Client: The target is a LysM domain-containing protein from Cytophagales: MAIINIKVQDRQTLLDVAVQYLGDATGAIYLAQLNNISITENLEAGQILKIDTDQVIDSKVVSYLREKDVVPITD

The starting antibody Fv is: VH: EVQLVQSGAEVKKPGESLNISCKASGYTLTDLIIAWVRQLPGKGLEWMGIILIDYDATRYSPSFQGQVTISADKSISTAYLQWRSLKASDSAVYYCARYDSKLLTPGLWGRGTLVTVSS VL: QSVLTQPPSVSGAPGQRVTISCAGSSSSIIAGYNVYWYQQLPGTAPKLLIYGNNKRPSGVPDRFSGSKSGTSASLAITGLQAEDEADYYCQSQDYSDPSIEVFGTGTKVTVL

Co-folded model of the target and the binder:
Amino acid sequence: MAIINIKVQDRQTLLDVAVQYLGDATGAIYLAQLNNISITENLEAGQILKIDTDQVIDSKVVSYLREKDVVPITD
Amino acid sequence: EVQLVQSGAEVKKPGESLNISCKASGYTLTDLIIAWVRQLPGKGLEWMGIILIDYDATRYSPSFQGQVTISADKSISTAYLQWRSLKASDSAVYYCARYDSKLLTPGLWGRGTLVTVSS
Amino acid sequence: QSVLTQPPSVSGAPGQRVTISCAGSSSSIIAGYNVYWYQQLPGTAPKLLIYGNNKRPSGVPDRFSGSKSGTSASLAITGLQAEDEADYYCQSQDYSDPSIEVFGTGTKVTVL
């Protein structure tokens, strides 16, 4: 388990955070459990969330988004 | 009141295709997360996979990847479990279950669909 | 692939306490992830009994309790009643992929 803290960016949902840091939206359930929040919680910009970097689902997606400086947003 | 209504029992032969459904009825409009769970006769529960319907995102247990297809039609709040070619070993009860967004686990279950595959 | 092992059966007389253990194939599964418990009465769909290791949904009697200690989780049933005769499953996540859920092997509770 390799926990990091990240800051939620403007207009991100928990599923967007899962895509950004785990590479797959289905990771949102795990993120909700790790952070003790509802899957549907409205996140605020600057909110701190824990990510376990040992639990990346798709590292190619994570690397691609980081390389292109793309922040996933839903809505 | 929200319910999961599963399609009726199926009797099939090996090699045939099958599509079973799970419809959420009631006032559930967003954030449907549906899991499929298999129960072989006299055996325990097996998590098969999940679909986040609003995102068309799926994840499979390794034991079921490539064996079934999970899909959905968001417009009618329905998830599907599909086989391209059934085997006798697919005979089981198949449950769908909806994740509760706060409890973070399946909290609402369908009644199950009995699938019987015999030569 | 992670495995959650439960005893195949436990039994008790009415009014007694029974416990059901749930142990992961890796000790980090139980220690690192929430554990859930389900009751399946004969011929019915499973019903959520315990979530978040030790919390009860509305409508679940307080004679059902969950606990987690180190590498093991446990469901306790106190004041055992005939209606508690059912199969019980723990559930948690796969160690290598937390988006994948795993059910325990199941325990039949028999009321004597």

Consultant: Every structure and outcome here is a computed prediction, untested by experiment.

Client: I number each chain sequentially, marking the antibody's heavy and light residues H: and L: and leaving the target's unprefixed. H:Leu52, in CDR-H2, rests against Leu15, Ala25 and Thr26. Does H:Leu52 to Phe bring stronger binding?

Consultant: Yes, stronger binding is predicted, so this becomes the parent. The ring keeps Leu15 and Thr26 and trades Ala25 for Ile29, probably filling this hydrophobic patch better. Nearby, H:Tyr55 gains a hydrogen bond to Asp16.

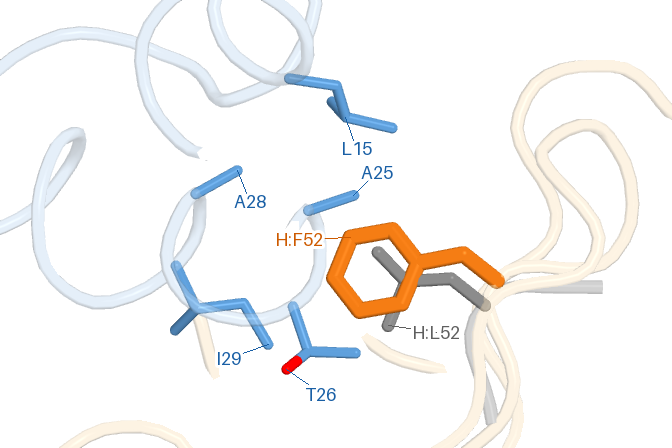
H:Leu52 to Phe near Leu15, Thr26 and Ile29, with the old side chain gray, the new orange and target residues blue. In every panel, a dashed line is a polar contact in that particular model; the discussion ignores those that don't recur across predictions.

Client: H:Thr58 grazes Thr26, while L:Gly32 in CDR-L1 has no stable contact. Does a design with H:Thr58 to Ile and L:Gly32 to Arg outperform the parent?

Consultant: Yes, it is predicted to, and both swaps carry forward. H:Ile58 remains peripheral, but L:Arg32 reaches Gln55. That added reach may explain it, though neither swap is isolated.

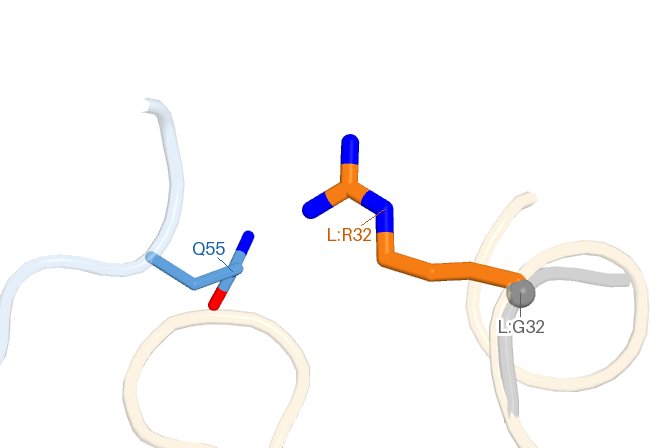
L:Gly32 to Arg beside Gln55.

Client: H:Arg59 forms a salt bridge with Asp24 and touches Thr26. H:Leu104 lies against Ala32, Gln33 and Ile39, and L:Tyr36 hydrogen-bonds to Gln33. Are H:Arg59 to Ile, H:Leu104 to Phe and L:Tyr36 to Leu likely to reinforce the interaction?

Consultant: No, they likely undermine it severely, and the parent stays. No reliable binding arrangement emerges. Removing polar partners for Asp24 and Gln33 could matter, as could the bulkier phenylalanine.

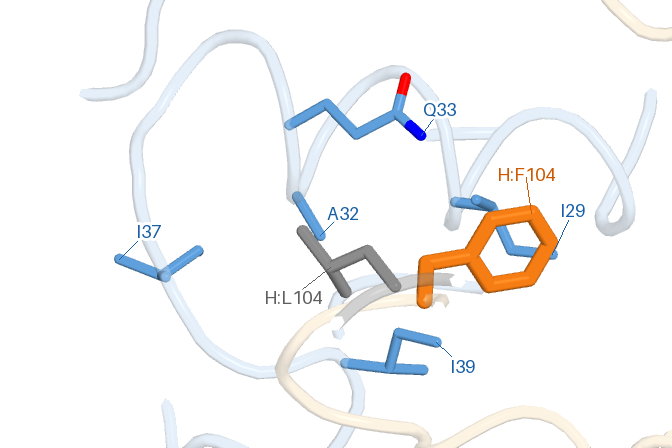
H:Leu104 to Phe, laid onto the parent's pose near Ala32, Gln33 and Ile39.

Client: With H:Arg59 paired to Asp24 and L:Arg32 against Gln55, do H:Arg59 to Gln and L:Arg32 to Pro leave less affinity?

Consultant: Yes, less is predicted, so both are dropped. Glutamine keeps Thr26 but loses the salt bridge, and proline only skims Met1 and Tyr30. Either lost contact could contribute.

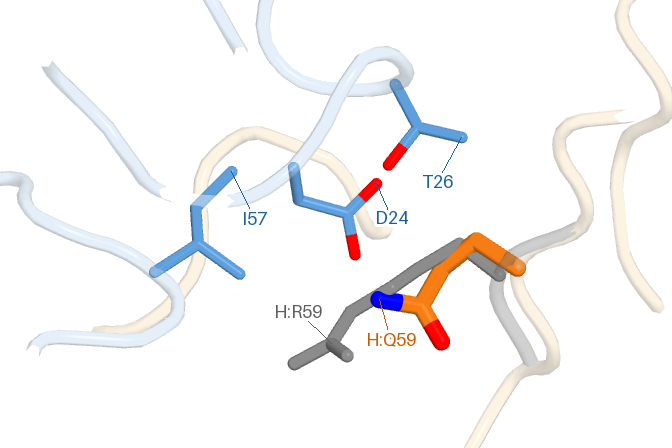
H:Arg59 to Gln near Asp24, Thr26 and Ile57.

Client: H:Lys102 in CDR-H3 brushes Ser38. L:Tyr33 touches Tyr30 and hydrogen-bonds to Gln55, and L:Gln93 hydrogen-bonds to Gln33. Would H:Lys102 to Asp, L:Tyr33 to Phe and L:Gln93 to Asn be a gain or a loss?

Consultant: A predicted gain, making this the parent. H:Asp102 hydrogen-bonds to Ser38, L:Phe33 sits against Tyr30 and Gln55, and L:Arg32 gains a salt bridge with Asp52. L:Asn93 hardly reaches Gln33. The new polar contacts may outweigh the lost hydrogen bonds.

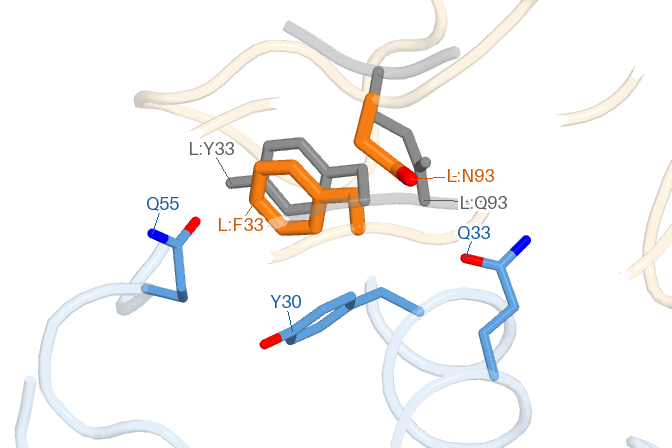
L:Tyr33 to Phe and L:Gln93 to Asn near Tyr30, Gln33 and Gln55.

Client: The backbone of H:Ser101 hydrogen-bonds to Ser38 and to the backbone of Ile39. What is the expected outcome of H:Ser101 to Gly?

Consultant: Probably unchanged binding, so serine stays. Glycine keeps those bonds, which suggests the main chain does the work here.

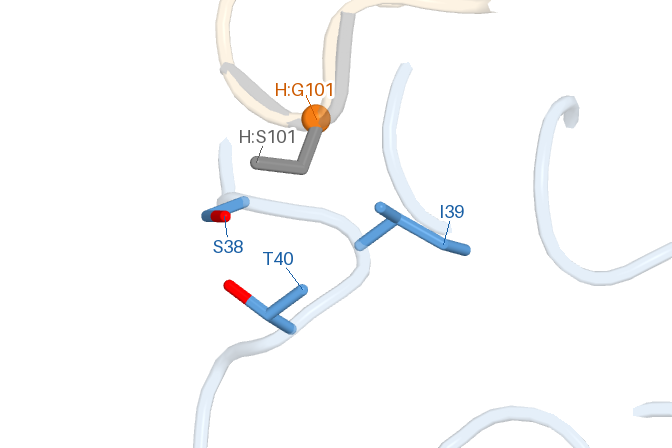
H:Ser101 to Gly beside Ser38, Ile39 and Thr40.

Client: H:Ala57 grazes Ala25 and Thr26, H:Asp102 bonds to Ser38, and L:Tyr36 to Gln33. Do H:Ala57 to Gln, H:Asp102 to Asn and L:Tyr36 to Leu strengthen binding?

Consultant: No, predicted binding weakens sharply, with no dependable pose, and the parent stands. L:Leu36, which lacks tyrosine's hydroxyl, has now appeared in both large losses. That makes it a suspect, though other swaps accompany it each time.

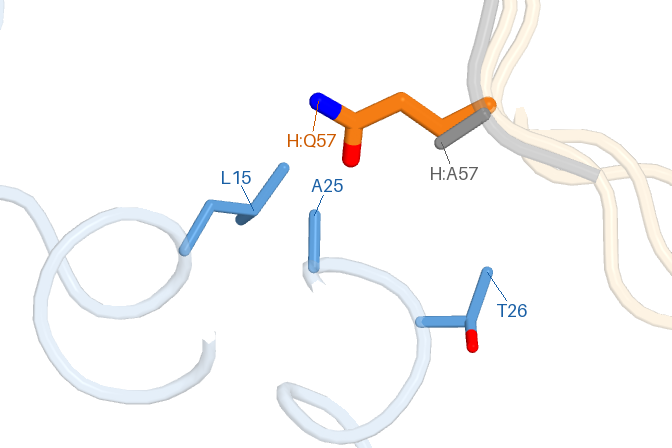
H:Ala57 to Gln, laid onto the parent's pose near Leu15, Ala25 and Thr26.

Client: Does L:Tyr36 to Trp alone, replacing that hydrogen-bond partner of Gln33, outperform the parent?

Consultant: No, it underperforms in the prediction, so tyrosine stays. Tryptophan scarcely meets Gln33, and H:Leu104 loses its backbone bond to that residue, although L:Asn34 gains one. A well-placed hydroxyl seems to matter more than ring size.

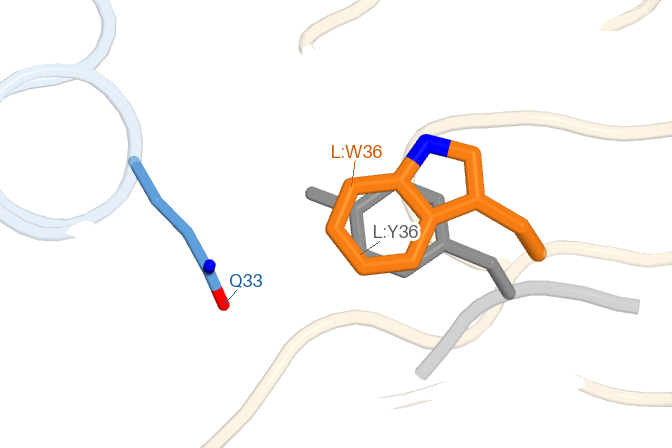
L:Tyr36 to Trp beside Gln33.

Client: H:Ile33 in CDR-H1 touches Ile29 and Ile39, and H:Phe52 covers Leu15, Thr26 and Ile29. L:Arg32 meets Met1 and Gln55 and pairs with Asp52. Are H:Ile33 to Phe, H:Phe52 to Val and L:Arg32 to Ser likely to reinforce the interaction?

Consultant: No, they likely undermine it and are set aside. H:Phe33 adds Leu15 and Ala28, but H:Val52 reaches only Ala25 and Thr26, and serine loses the salt bridge. Moving the ring apparently fails to offset those losses.

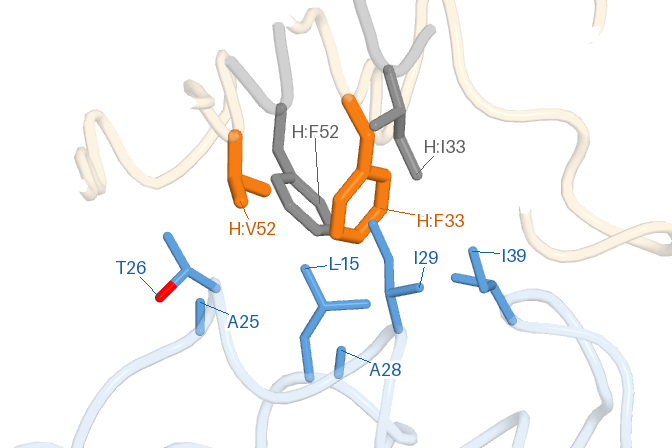
H:Ile33 to Phe and H:Phe52 to Val near Leu15, Thr26, Ile29 and Ile39.

Client: H:Tyr99 leans on Ile29, L:Phe33 on Tyr30 and Gln55, and L:Asn93 is marginal at Gln33. Do H:Tyr99 to Arg, L:Phe33 to Tyr and L:Asn93 to Leu leave less affinity?

Consultant: Yes, far less is predicted, so none is kept. H:Arg99 still touches Ile29, L:Tyr33 regains its Gln55 bond, and L:Leu93 meets Tyr30. These contacts hardly explain the drop, though a charge against hydrophobic Ile29 may be costly.

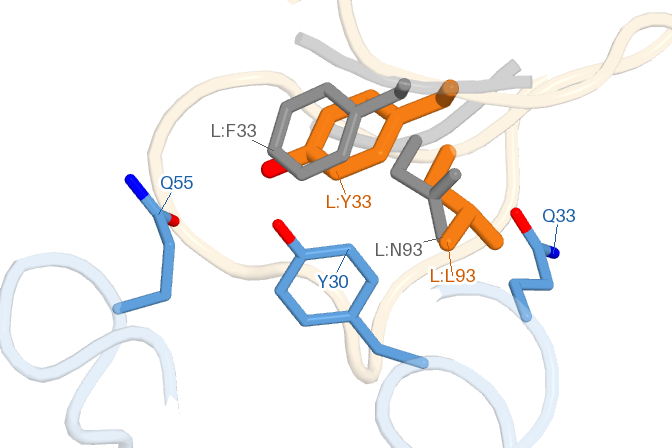
L:Phe33 to Tyr and L:Asn93 to Leu near Tyr30, Gln33 and Gln55.

Client: H:Arg59 still engages Asp24 and Thr26. Would H:Arg59 to Ile by itself be a gain or a loss?

Consultant: A large predicted loss, with no trustworthy pose, so arginine stays. The glutamine design suffered less, suggesting this spot tolerates a flexible polar side chain better than a branched hydrophobic one. This swap could also account for the earlier large loss that included it.

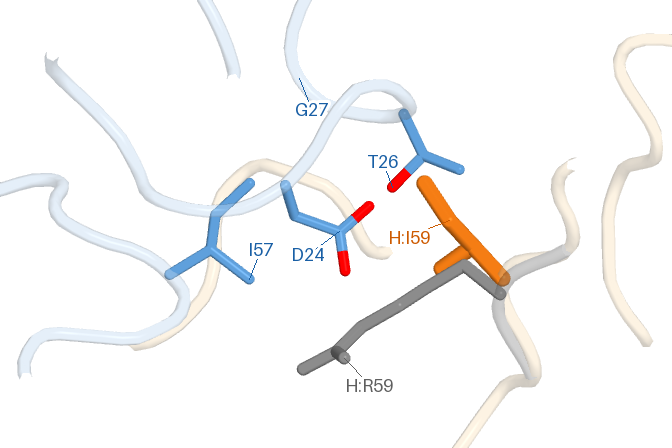
H:Arg59 to Ile, laid onto the parent's pose near Asp24, Thr26 and Ile57.

Client: H:Tyr55 touches Leu15, H:Tyr99 touches Ile29, and H:Ser101 holds Ser38 and Ile39 through its backbone. What do you expect from H:Tyr55 to Asp, H:Tyr99 to Arg and H:Ser101 to Arg?

Consultant: Probably greatly diminished binding, and the parent remains. No credible complex forms. H:Asp55 might repel Asp16, and the arginines might crowd CDR-H3, but these possibilities can't be separated.

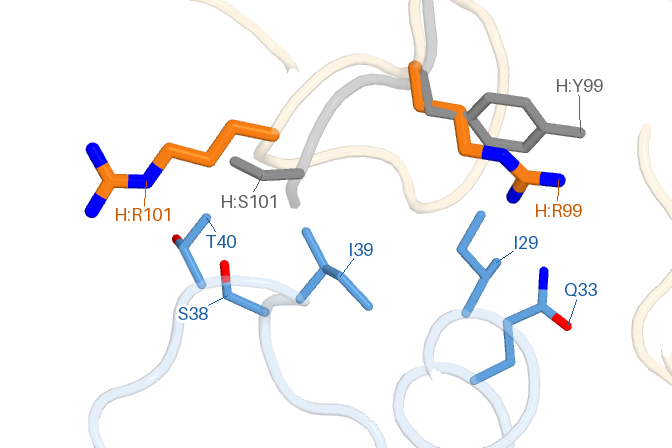
H:Ser101 to Arg and H:Tyr99 to Arg, laid onto the parent's pose near Ile29, Ser38 and Ile39.

Client: H:Tyr55 rests on Leu15. In CDR-L3, the backbone of L:Tyr95 bonds to Gln55, and L:Asp97 touches Ile57. Do H:Tyr55 to Arg, L:Tyr95 to Ile and L:Asp97 to Tyr bring stronger binding?

Consultant: Yes, stronger binding is predicted, and all three enter the parent. H:Arg55 keeps Leu15, forms a salt bridge with Asp16 and hydrogen-bonds to Thr13 and Thr74. The new light-chain residues make little contact, so arginine is the plausible, unproven driver. H:Arg59 trades Asp24 for Ile57, so its salt bridge appears dispensable.

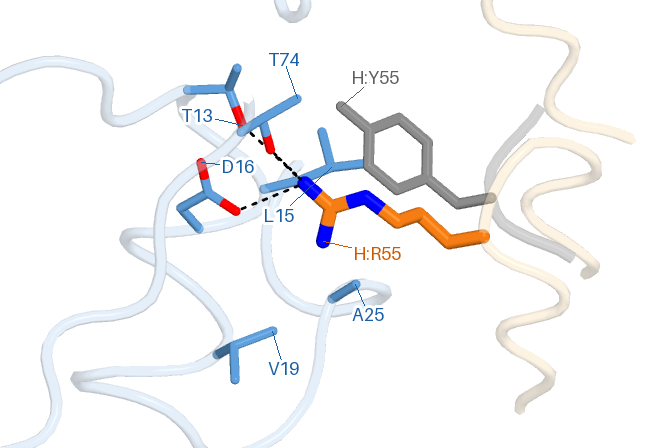
H:Tyr55 to Arg near Thr13, Leu15, Asp16 and Thr74.

Client: H:Tyr99 contacts Ile29, H:Leu104 lies against Ala32, Gln33 and Ile39, and L:Asn34 brushes Gln33. Does a design with H:Tyr99 to Ile, H:Leu104 to Trp and L:Asn34 to Thr outperform the parent?

Consultant: No, it is expected to underperform, so the parent stays. Tryptophan adds Asn36 and a hydrogen bond to the backbone of Ile37, but the backbone bonds from H:Trp104 to Gln33 and H:Ser101 to Ser38 are gone. H:Ile99 misses Ile29, and L:Thr34 has no lasting contact. CDR-H3 may be seated less well.

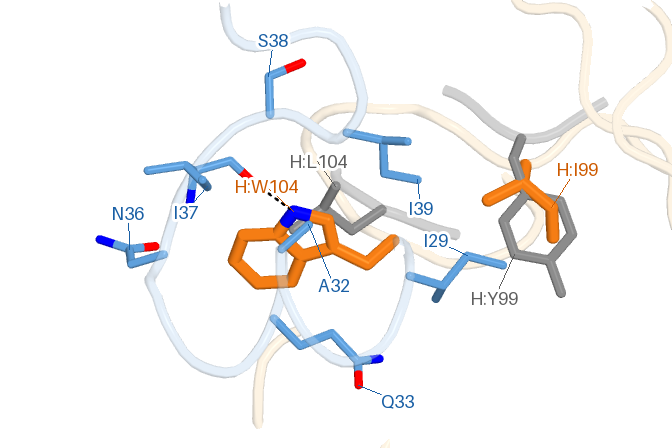
H:Leu104 to Trp and H:Tyr99 to Ile near Ile29, Gln33, Ile37 and Ile39.

Client: H:Ile50 skims Thr26 and Ile29, H:Asp102 bonds to Ser38, and L:Asp94 has no stable target contact. Are H:Ile50 to Arg, H:Asp102 to Thr and L:Asp94 to Ala likely to reinforce the interaction?

Consultant: No, they likely undermine it badly and are dropped. The pose is too uncertain to read, but a long charged side chain beside Ile29 is one possible cause.

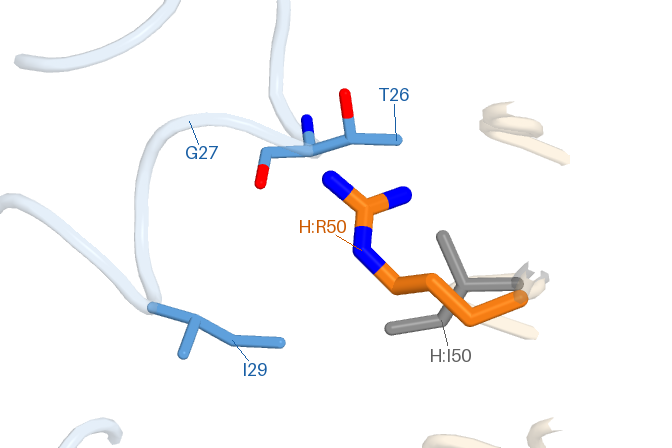
H:Ile50 to Arg, laid onto the parent's pose near Thr26, Gly27 and Ile29.

Client: Which design is best overall?

Consultant: The parent that introduced H:Arg55, predicted to bind far better than the start. It also carries H:Phe52, H:Ile58, H:Asp102, L:Arg32, L:Phe33, L:Asn93, L:Ile95 and L:Tyr97. Its sequence is: VH: EVQLVQSGAEVKKPGESLNISCKASGYTLTDLIIAWVRQLPGKGLEWMGIIFIDRDAIRYSPSFQGQVTISADKSISTAYLQWRSLKASDSAVYYCARYDSDLLTPGLWGRGTLVTVSS VL: QSVLTQPPSVSGAPGQRVTISCAGSSSSIIARFNVYWYQQLPGTAPKLLIYGNNKRPSGVPDRFSGSKSGTSASLAITGLQAEDEADYYCQSNDISYPSIEVFGTGTKVTVL

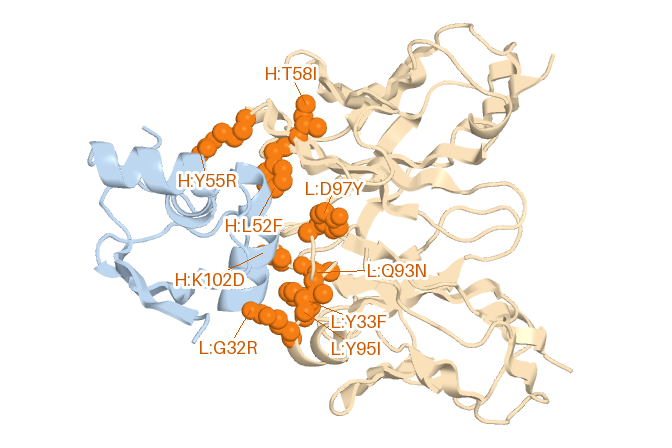
The final complex, with the target pale blue, the binder pale orange and side chains differing from the start as orange spheres.

Client: What does this target want from a binder?

Consultant: The predictions favor hydrophobic cover for Leu15, Ile29 and Ile39, supplied by aromatic H:Phe52 and H:Tyr99 and aliphatic H:Ile33 and H:Leu104, with L:Phe33 against Tyr30. They favor arginines near the acidic residues: H:Arg55 at Asp16, and L:Arg32 at Asp52 and Asp54. H:Arg59 should stay long and polar beside Thr26. Gln33 suits the hydroxyl of L:Tyr36, while Ser38 and Ile39 suit the backbone of a small residue like H:Ser101, supported by H:Asp102.

The clearest swaps to avoid are H:Arg59 to Ile and L:Tyr36 to Trp, each unfavorable alone. With less certainty, because they come only in combinations, the predictions also disfavor L:Leu36, arginine beside Ile29, aspartate near Asp16 and bulky rings replacing H:Leu104.